A tryptophan on a strand of the target, a cupin domain-containing protein from Micrococcaceae, marks the site we are studying. Other aromatic side chains share the strands, while the surrounding loops mix nonpolar, polar and charged residues.

Target sequence: MLERAGDHAFPYSLHDGPPLQMQWHFYGQSEMPVAVQSWELPPGGFEGMHSHGSSDMPLEEVYVVTAGTGHMTIDGKEYMVQAGDAVLAKVGTQHDLRNTGDVPLKLLVVWGQPKPSDYSDFGSAKMARLARDEPSSTREVRGAGTETNRSVDPR

The binder is a 74-residue minibinder with two helices, and it starts as: NKKLKKLEKELKKAEKQHKKNMKFFQKQFKKNQKKRGPNSPSVRIQKLMLKLMEEDHARYMAKLLKKIAKELKQ

Computed backbone of the complex, before any changes:
């Protein structure tokens, strides 16, 4: 099944912040133990300083900026974030996302209760794990559809 | 008081929006719980969202009420 950008979007106030536009992808349809949401914060929008998953409601959140820029405060330290950046707010992490700019800040946000699962040898998860174990590289990677393919590994 | 009128309008708007959101998400939660049972991962995440929605709304209302109280003391 397919959802379009903005389908079933609604205004929502996170914590004590002003309303943002929230789209919950496949609400009540996906059986995955996570929420997958697209957020749009207008200029001046914010979440409000908070943490998830103290003793009775453990929550972990992954934010991926998809457009615009913002300011993420994580345990008292402030970071500028832009499209392509990702933030992990682990259980107990104090954090606050703010749009301090003049354009909309858009994100994909995935959140849920952390549970042990081992996908380390499954498909792209294996390659992602191997990429984290390698030393930093100065070589720039081409986008999809470039000339030489580097996948010469055994199939 | 202009500031007071603006705050009262926002409070009414936020309450209306919260009721609308709760009505939709509660309806979808009840459908899914009936179909999949209360221990399904999707039902559990929906139940958690409903709890978070009530908490988020309470915090936003408290913030607005605090601002209204400050305006009334002027």

Every structure and every judgment about binding here comes from computation, and none from measurement.

## Positions 28 and 48

Would Q28E+L48I strengthen the binder's grip on the target? Yes, binding is predicted to strengthen, and both substitutions are kept.

On binder helix 2, Leu48 lies against the target's Met57, Leu59 and Trp111. Isoleucine keeps these partners and also reaches the target's Gln113, while binder Ile45 picks up the target's Pro33. On helix 1, Glu28 leans on the target's Tyr27 as glutamine does. Isoleucine's branched shape may suit this largely nonpolar patch, but either substitution could be responsible.

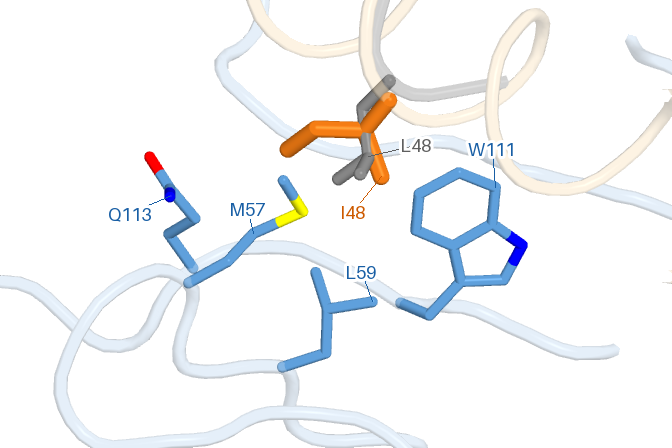
L48I beside Met57, Leu59, Trp111 and Gln113, with the old side chain gray, the new one orange and these target residues blue. Only one of the repeated predictions is pictured each time, with dashes for its possible hydrogen bonds; some don't hold up in repeat predictions, and the text doesn't count them.

## Position 53

Is M53Y tolerated without loss of affinity? No, predicted affinity falls, so methionine stays.

Binder Met53, on helix 2, rests against the target's Tyr12. The tyrosine variant cannot be placed reliably, so its contacts are unknown. Perhaps a rigid ring fits poorly where a flexible chain can adapt.

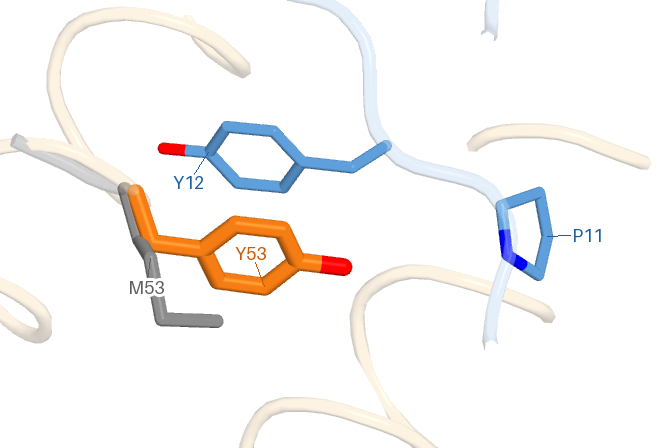
M53Y near the target's Pro11 and Tyr12.

## Position 45

Does I45A improve binding? No, modelled binding becomes far worse, and isoleucine remains.

Binder Ile45 reaches from helix 2 to the target's Trp24, Pro33, Val34, Ala35 and Trp111. There is no dependable structure for the variant, but alanine's methyl group is probably too small to cover that hydrophobic surface.

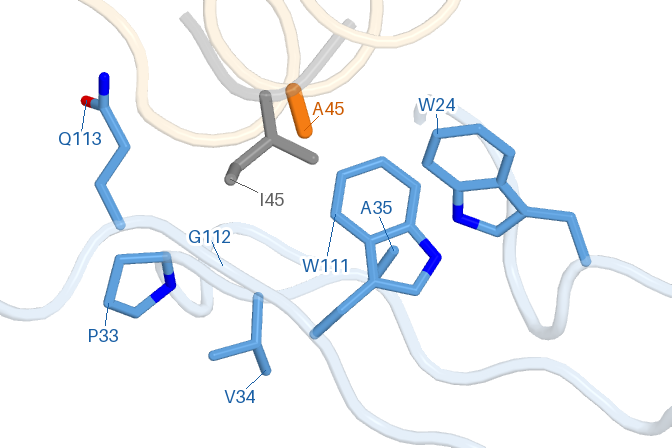
I45A among the target's Trp24, Pro33, Val34, Ala35 and Trp111.

## Position 32

How does N32S change binding? It boosts predicted binding and joins the best design so far.

Binder Asn32, on helix 1, sits against the target's Gly28, which serine only grazes. A smaller side chain may be easier to accommodate beside this loop, although no new contact explains the gain.

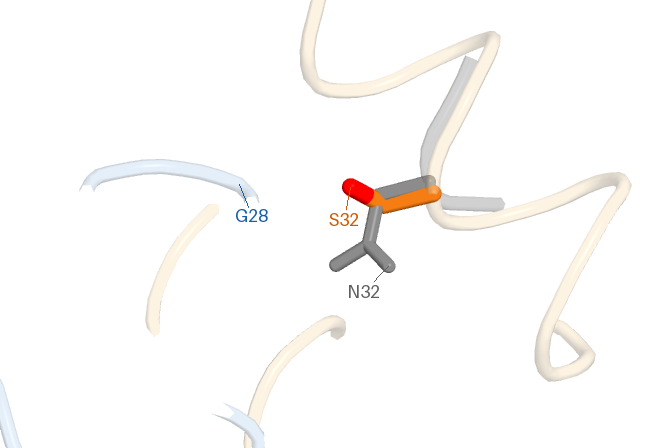
N32S next to the target's Gly28.

## Position 59

Would R59D tighten the grip? No, computed binding stays roughly where it is, and the substitution is not adopted.

Binder Arg59, on helix 2, touches the target's His15 and hydrogen-bonds to it. Aspartate keeps the contact without the bond, while binder Tyr60 gains contact with the target's Asp16 and Pro18. These changes may offset each other.

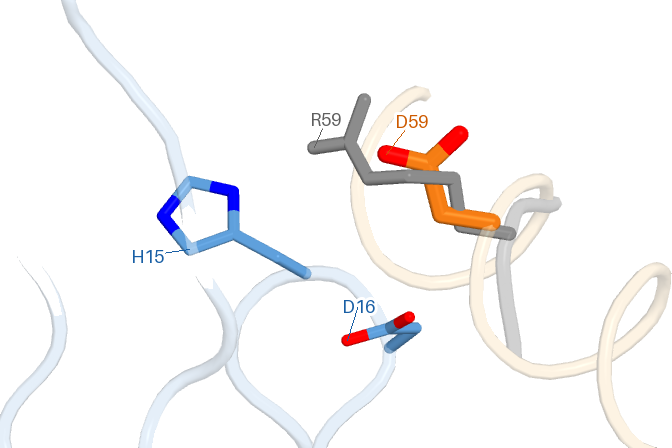
R59D beside the target's His15 and Asp16.

## Position 49

Is M49G tolerated without loss of affinity? Yes, and predicted affinity even improves, so glycine is carried forward.

Binder Met49, on helix 2, contacts the target's Tyr12, Trp24 and Trp111, whereas glycine merely brushes the tryptophans. On helix 1, Phe24, Phe29 and Ser32 now meet the target's His8, Tyr27 and Gly28, respectively. Hydrogen bonds from binder Asn21 and Phe25 disappear, as does the contact of Ile45 with the target's Trp24.

Glycine usually destabilizes a helix and offers little to bury. Here, removing bulk may let the helices settle differently against the target's rings.

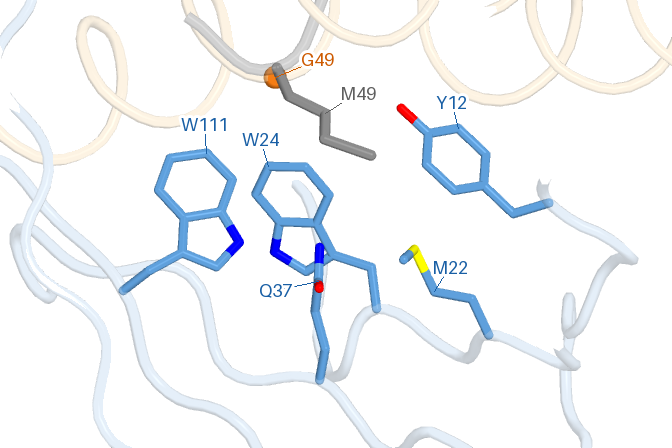
M49G facing the target's Tyr12, Trp24 and Trp111.

## Positions 21 and 42

Does N21Q+S42V improve binding? No, binding is predicted to be much worse, and the pair is dropped.

The immediate partners are unchanged: binder residue 21 still meets the target's Phe10, and residue 42 its Glu31. However, binder Phe29 and Ser32 lose the target's Tyr27 and Gly28, and binder Arg36 loses its hydrogen bond to the backbone of the target's Gln29. Extra bulk at either position may push helix 1 away from that loop.

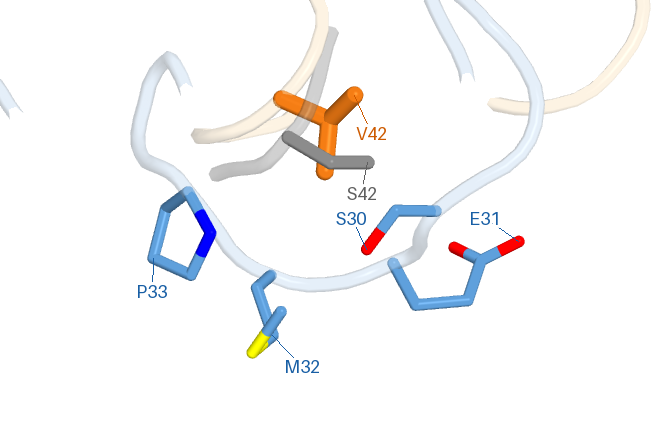
S42V alongside the target's Ser30, Glu31, Met32 and Pro33.

## Positions 48 and 52

What does I48Y+L52M do to binding? It leaves modelled binding about as it is, and neither substitution is retained.

Binder Tyr48 keeps the target's Met57 and Trp111 but trades Gln113 for Leu59. A helical turn away, Leu52 touches the target's Trp111; methionine preserves this, adds Leu59 and forms a hydrogen bond from its own backbone to the target's Tyr12. Rearranging contacts on an already covered patch apparently brings no net benefit.

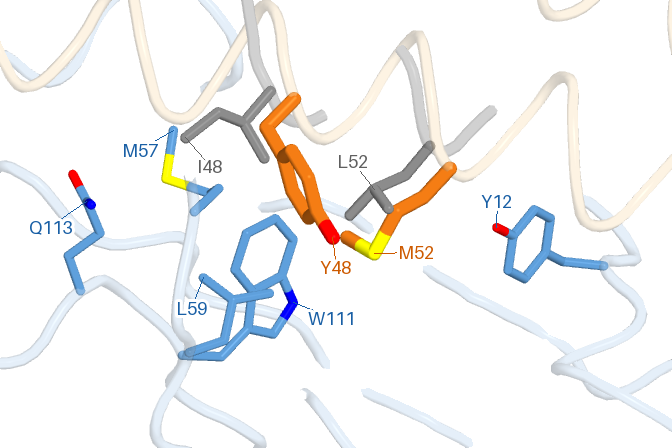
I48Y+L52M with the target's Tyr12, Met57, Leu59, Trp111 and Gln113.

## Positions 46 and 50

Would Q46D+L50K strengthen the binder's hold? No, the predicted hold weakens sharply, and both are discarded.

Binder Gln46, on helix 2, lies against the target's Tyr27 and Gly28. Aspartate stays on Tyr27 and hydrogen-bonds to the Gly28 backbone, while binder residue 50 hardly reaches Tyr27 in either form. Hydrogen bonds appear elsewhere, though binder Pro41 loses the target's Pro33.

The contacts do not readily explain so large a drop. One possibility is the cost of partly shielding new charges from water.

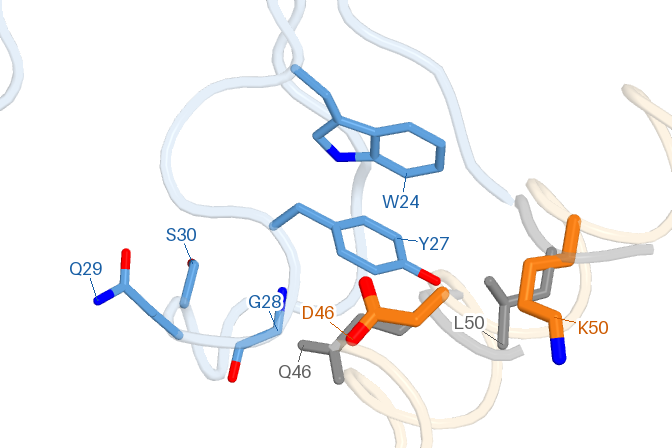
Q46D+L50K near the target's Trp24, Tyr27 and Gly28.

## Positions 25 and 41

Can the binder take F25H+P41T without losing affinity? No, computed affinity declines, so the pair is set aside.

Binder Phe25, on helix 1, nestles among the target's Phe10, Trp24 and Tyr27. Histidine loses Trp24, although its backbone gains a hydrogen bond to Tyr27. On helix 2, Thr41 extends proline's contact with the target's Pro33 to Glu31 and Met32. Binder Phe29 and Ser32 also slip off the target. A more polar ring may suit the aromatic cluster less well, but threonine could share the blame.

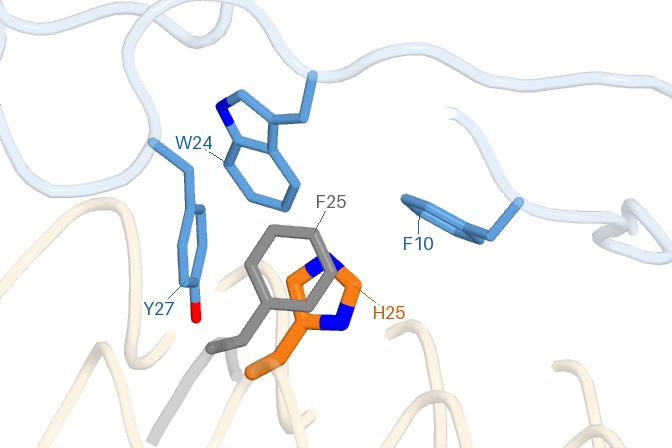
F25H among the target's Phe10, Trp24 and Tyr27.

## Positions 1 and 59

Does N1S+R59D improve binding? Yes, it is predicted to, and both enter the best design so far.

Binder residue 1 has no lasting target contact before or after. Binder Arg59 by now only skims the target's His15, while aspartate rests against His15 and Asp16. Elsewhere on the binder, Asn21 and Phe25 recover their hydrogen bonds and Leu52 reaches the target's Leu59, as Phe24, Phe29 and Ser32 lose contacts.

Recall that R59D alone is neutral in an earlier design, where arginine has a hydrogen bond to lose. The swap may cost less now, though a contribution from N1S cannot be excluded.

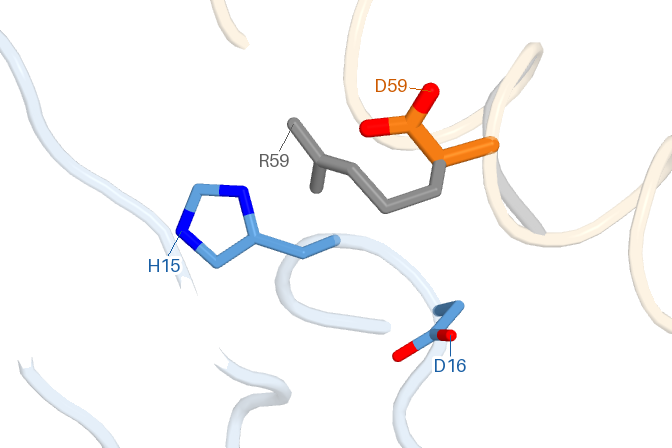
R59D by the target's His15 and Asp16, with the old binder laid onto the new pose.

## Positions 44 and 46

How does R44K+Q46I affect binding? It erodes predicted binding and is not kept.

Binder Arg44 only just reaches the target's Gln113, and lysine makes no consistent contact. Binder Ile46 meets the target's Tyr27 as glutamine does, but binder Met53 loses the target's Trp24. Taken with the aspartate trial, this suggests that position 46 prefers a neutral polar side chain, although neither trial isolates it.

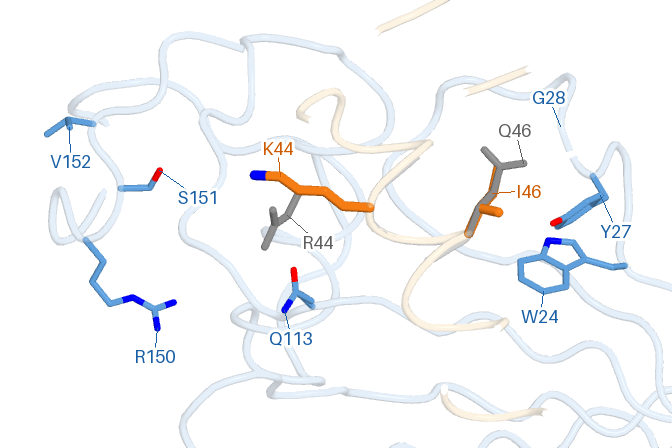
R44K+Q46I with the target's Trp24, Tyr27, Gly28 and Gln113.

## Position 53 again

Would M53W give a firmer grip? No, the modelled grip weakens, and methionine is retained.

Binder Met53 touches the target's Tyr12 and Trp24, and tryptophan adds its Phe10 and Met22. But the binder shifts, and its Asp56 loses hydrogen bonds to the side chain and backbone of the target's His15. As with tyrosine, a bulky ring seems hard to accommodate, and here the local gains appear to cost polar contacts nearby.

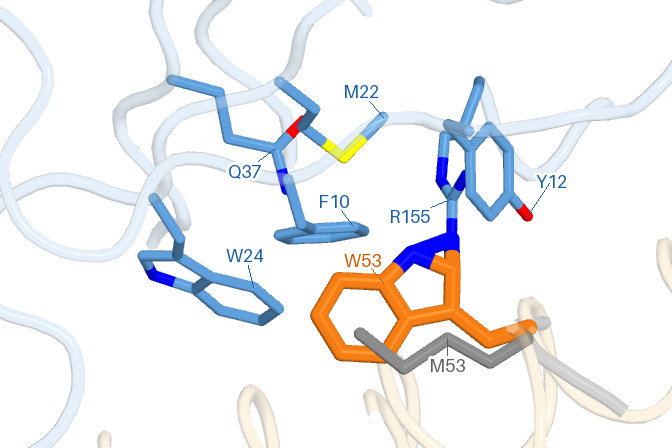
M53W among the target's Phe10, Tyr12, Met22 and Trp24.

## Position 15

Is E15K tolerated without loss of affinity? Yes, expected affinity is essentially unchanged, though the design keeps glutamate.

Binder residue 15, on helix 1, makes no sustained target contact with either charge, which probably explains the indifference.

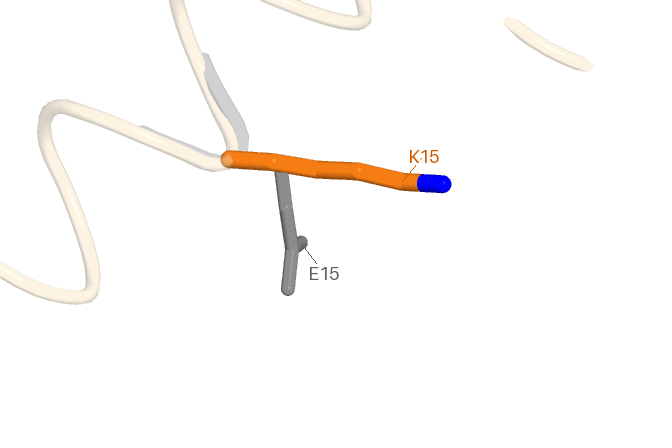
E15K, with no target residue close enough to be drawn.

## Position 29

Does F29Y improve binding? No, it is predicted to be roughly neutral, and phenylalanine stays.

Either ring on binder helix 1 only brushes the target's Tyr27, so the added hydroxyl seems to have little to do. Binder Gln46 gains a hydrogen bond to that tyrosine's backbone, without evident benefit.

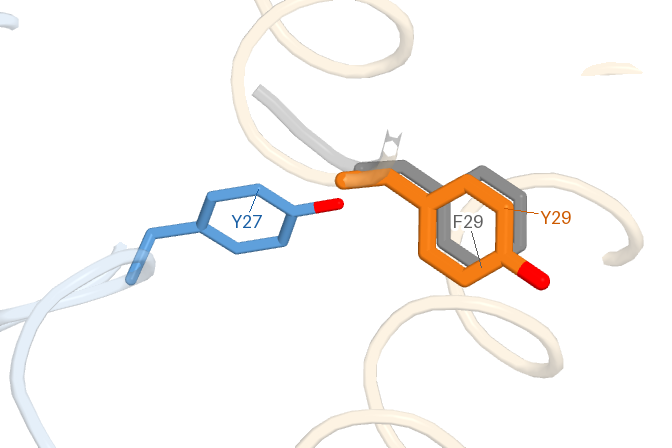
F29Y near the target's Tyr27.

## Position 45 again

What does I45A do to binding in the present design? It severely erodes predicted binding and is again rejected.

This time the loss can be traced. Binder Ile45 contacts the target's Pro33, Val34, Ala35 and Trp111, while alanine reaches only Val34. Binder Met53 also loses the target's Trp24. The same result in different designs suggests that Ile45 is a hydrophobic anchor.

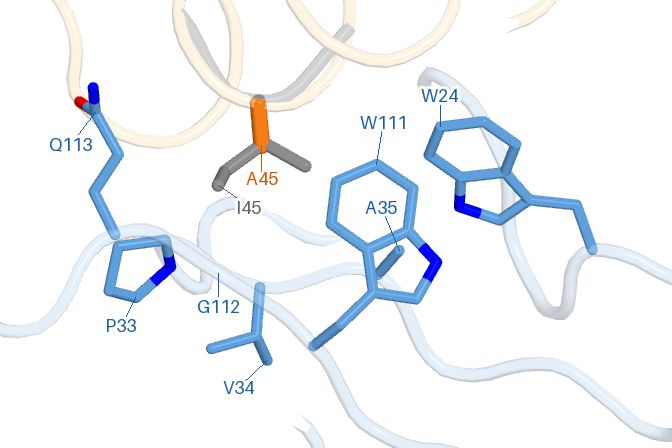
I45A facing the target's Pro33, Val34, Ala35 and Trp111.

## Positions 25 and 36

Would F25V+R36D strengthen the grip? No, the computed grip is far weaker, and neither is adopted.

Binder Phe25 lies among the target's Phe10, Trp24 and Tyr27. Binder Arg36 hydrogen-bonds to the backbone of the target's Gly28 and Gln29 and rests against its Glu31. The variant has no trustworthy placement, so we can only infer that valine leaves the rings uncovered, that aspartate is repelled by Glu31, or both.

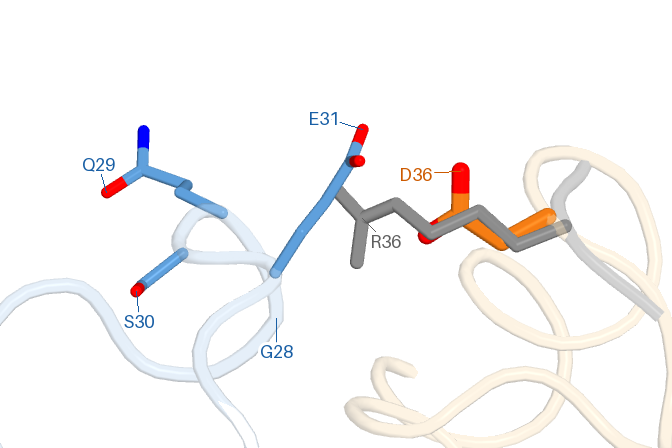
R36D beside the target's Gly28, Gln29, Ser30 and Glu31.

## Position 73

Is K73A tolerated without loss of affinity? Yes, predicted affinity is about the same, and lysine is left in place.

Binder residue 73 lies at the end of helix 2, where neither side chain steadily engages the target, so its identity probably matters little.

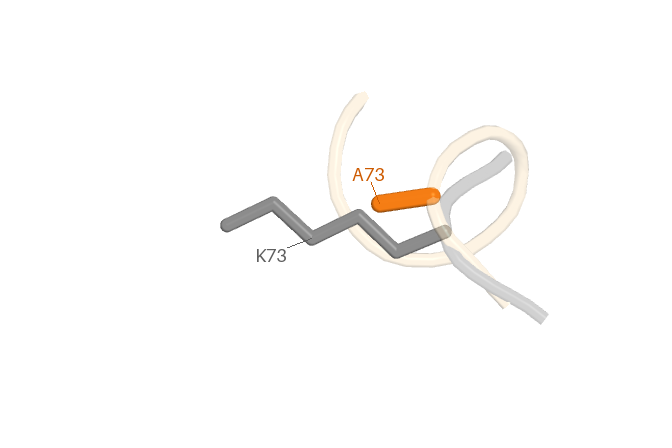
K73A, with no target residue near enough to show.

## What the target wants

The best design overall carries N1S+Q28E+N32S+L48I+M49G+R59D. It is predicted to bind far better than the starting design, with a confidently modelled interface.

Final sequence: SKKLKKLEKELKKAEKQHKKNMKFFQKEFKKSQKKRGPNSPSVRIQKIGLKLMEEDHADYMAKLLKKIAKELKQ

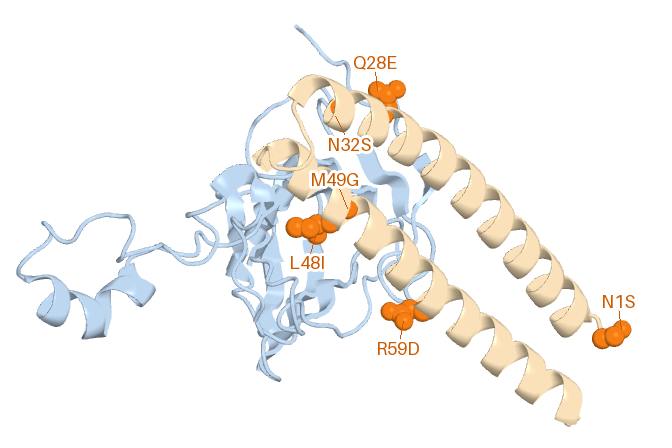
The whole final complex, with the target pale blue, the binder pale orange and the side chains that differ from the start as orange spheres.

The predictions favor an aliphatic core on binder helix 2. Ile45, the best-supported anchor, covers the target's Pro33, Val34, Ala35 and Trp111, while binder Ile48 and Leu52 cover the target's Met57, Leu59 and Trp111. Nearby, glycine is preferred to methionine at position 49, and flexible methionine to tyrosine or tryptophan at 53.

Around that core, the favored binder presents aromatic Phe25 to the target's Phe10, Trp24 and Tyr27, and positive Arg36 to the target's loop from Gly28 to Glu31. It also keeps a small Ser42 and neutral amides at 21 and 46, although all these preferences rest on paired substitutions. Farther along helix 2, binder Asp56 hydrogen-bonds to the target's Tyr12 and His15, while binder Asp59, Tyr60 and Lys63 line the loop bearing that histidine. Of these, only position 59 is tested.

The predictions argue against shrinking the anchor or putting large rings at 53 and, more tentatively, against losing phenylalanine at 25 or placing acids at 36 and 46. Lone substitutions away from the interface make little difference. Above all, they favor side chains sized to let the whole binder settle onto the site, since added local contacts can come at the expense of others.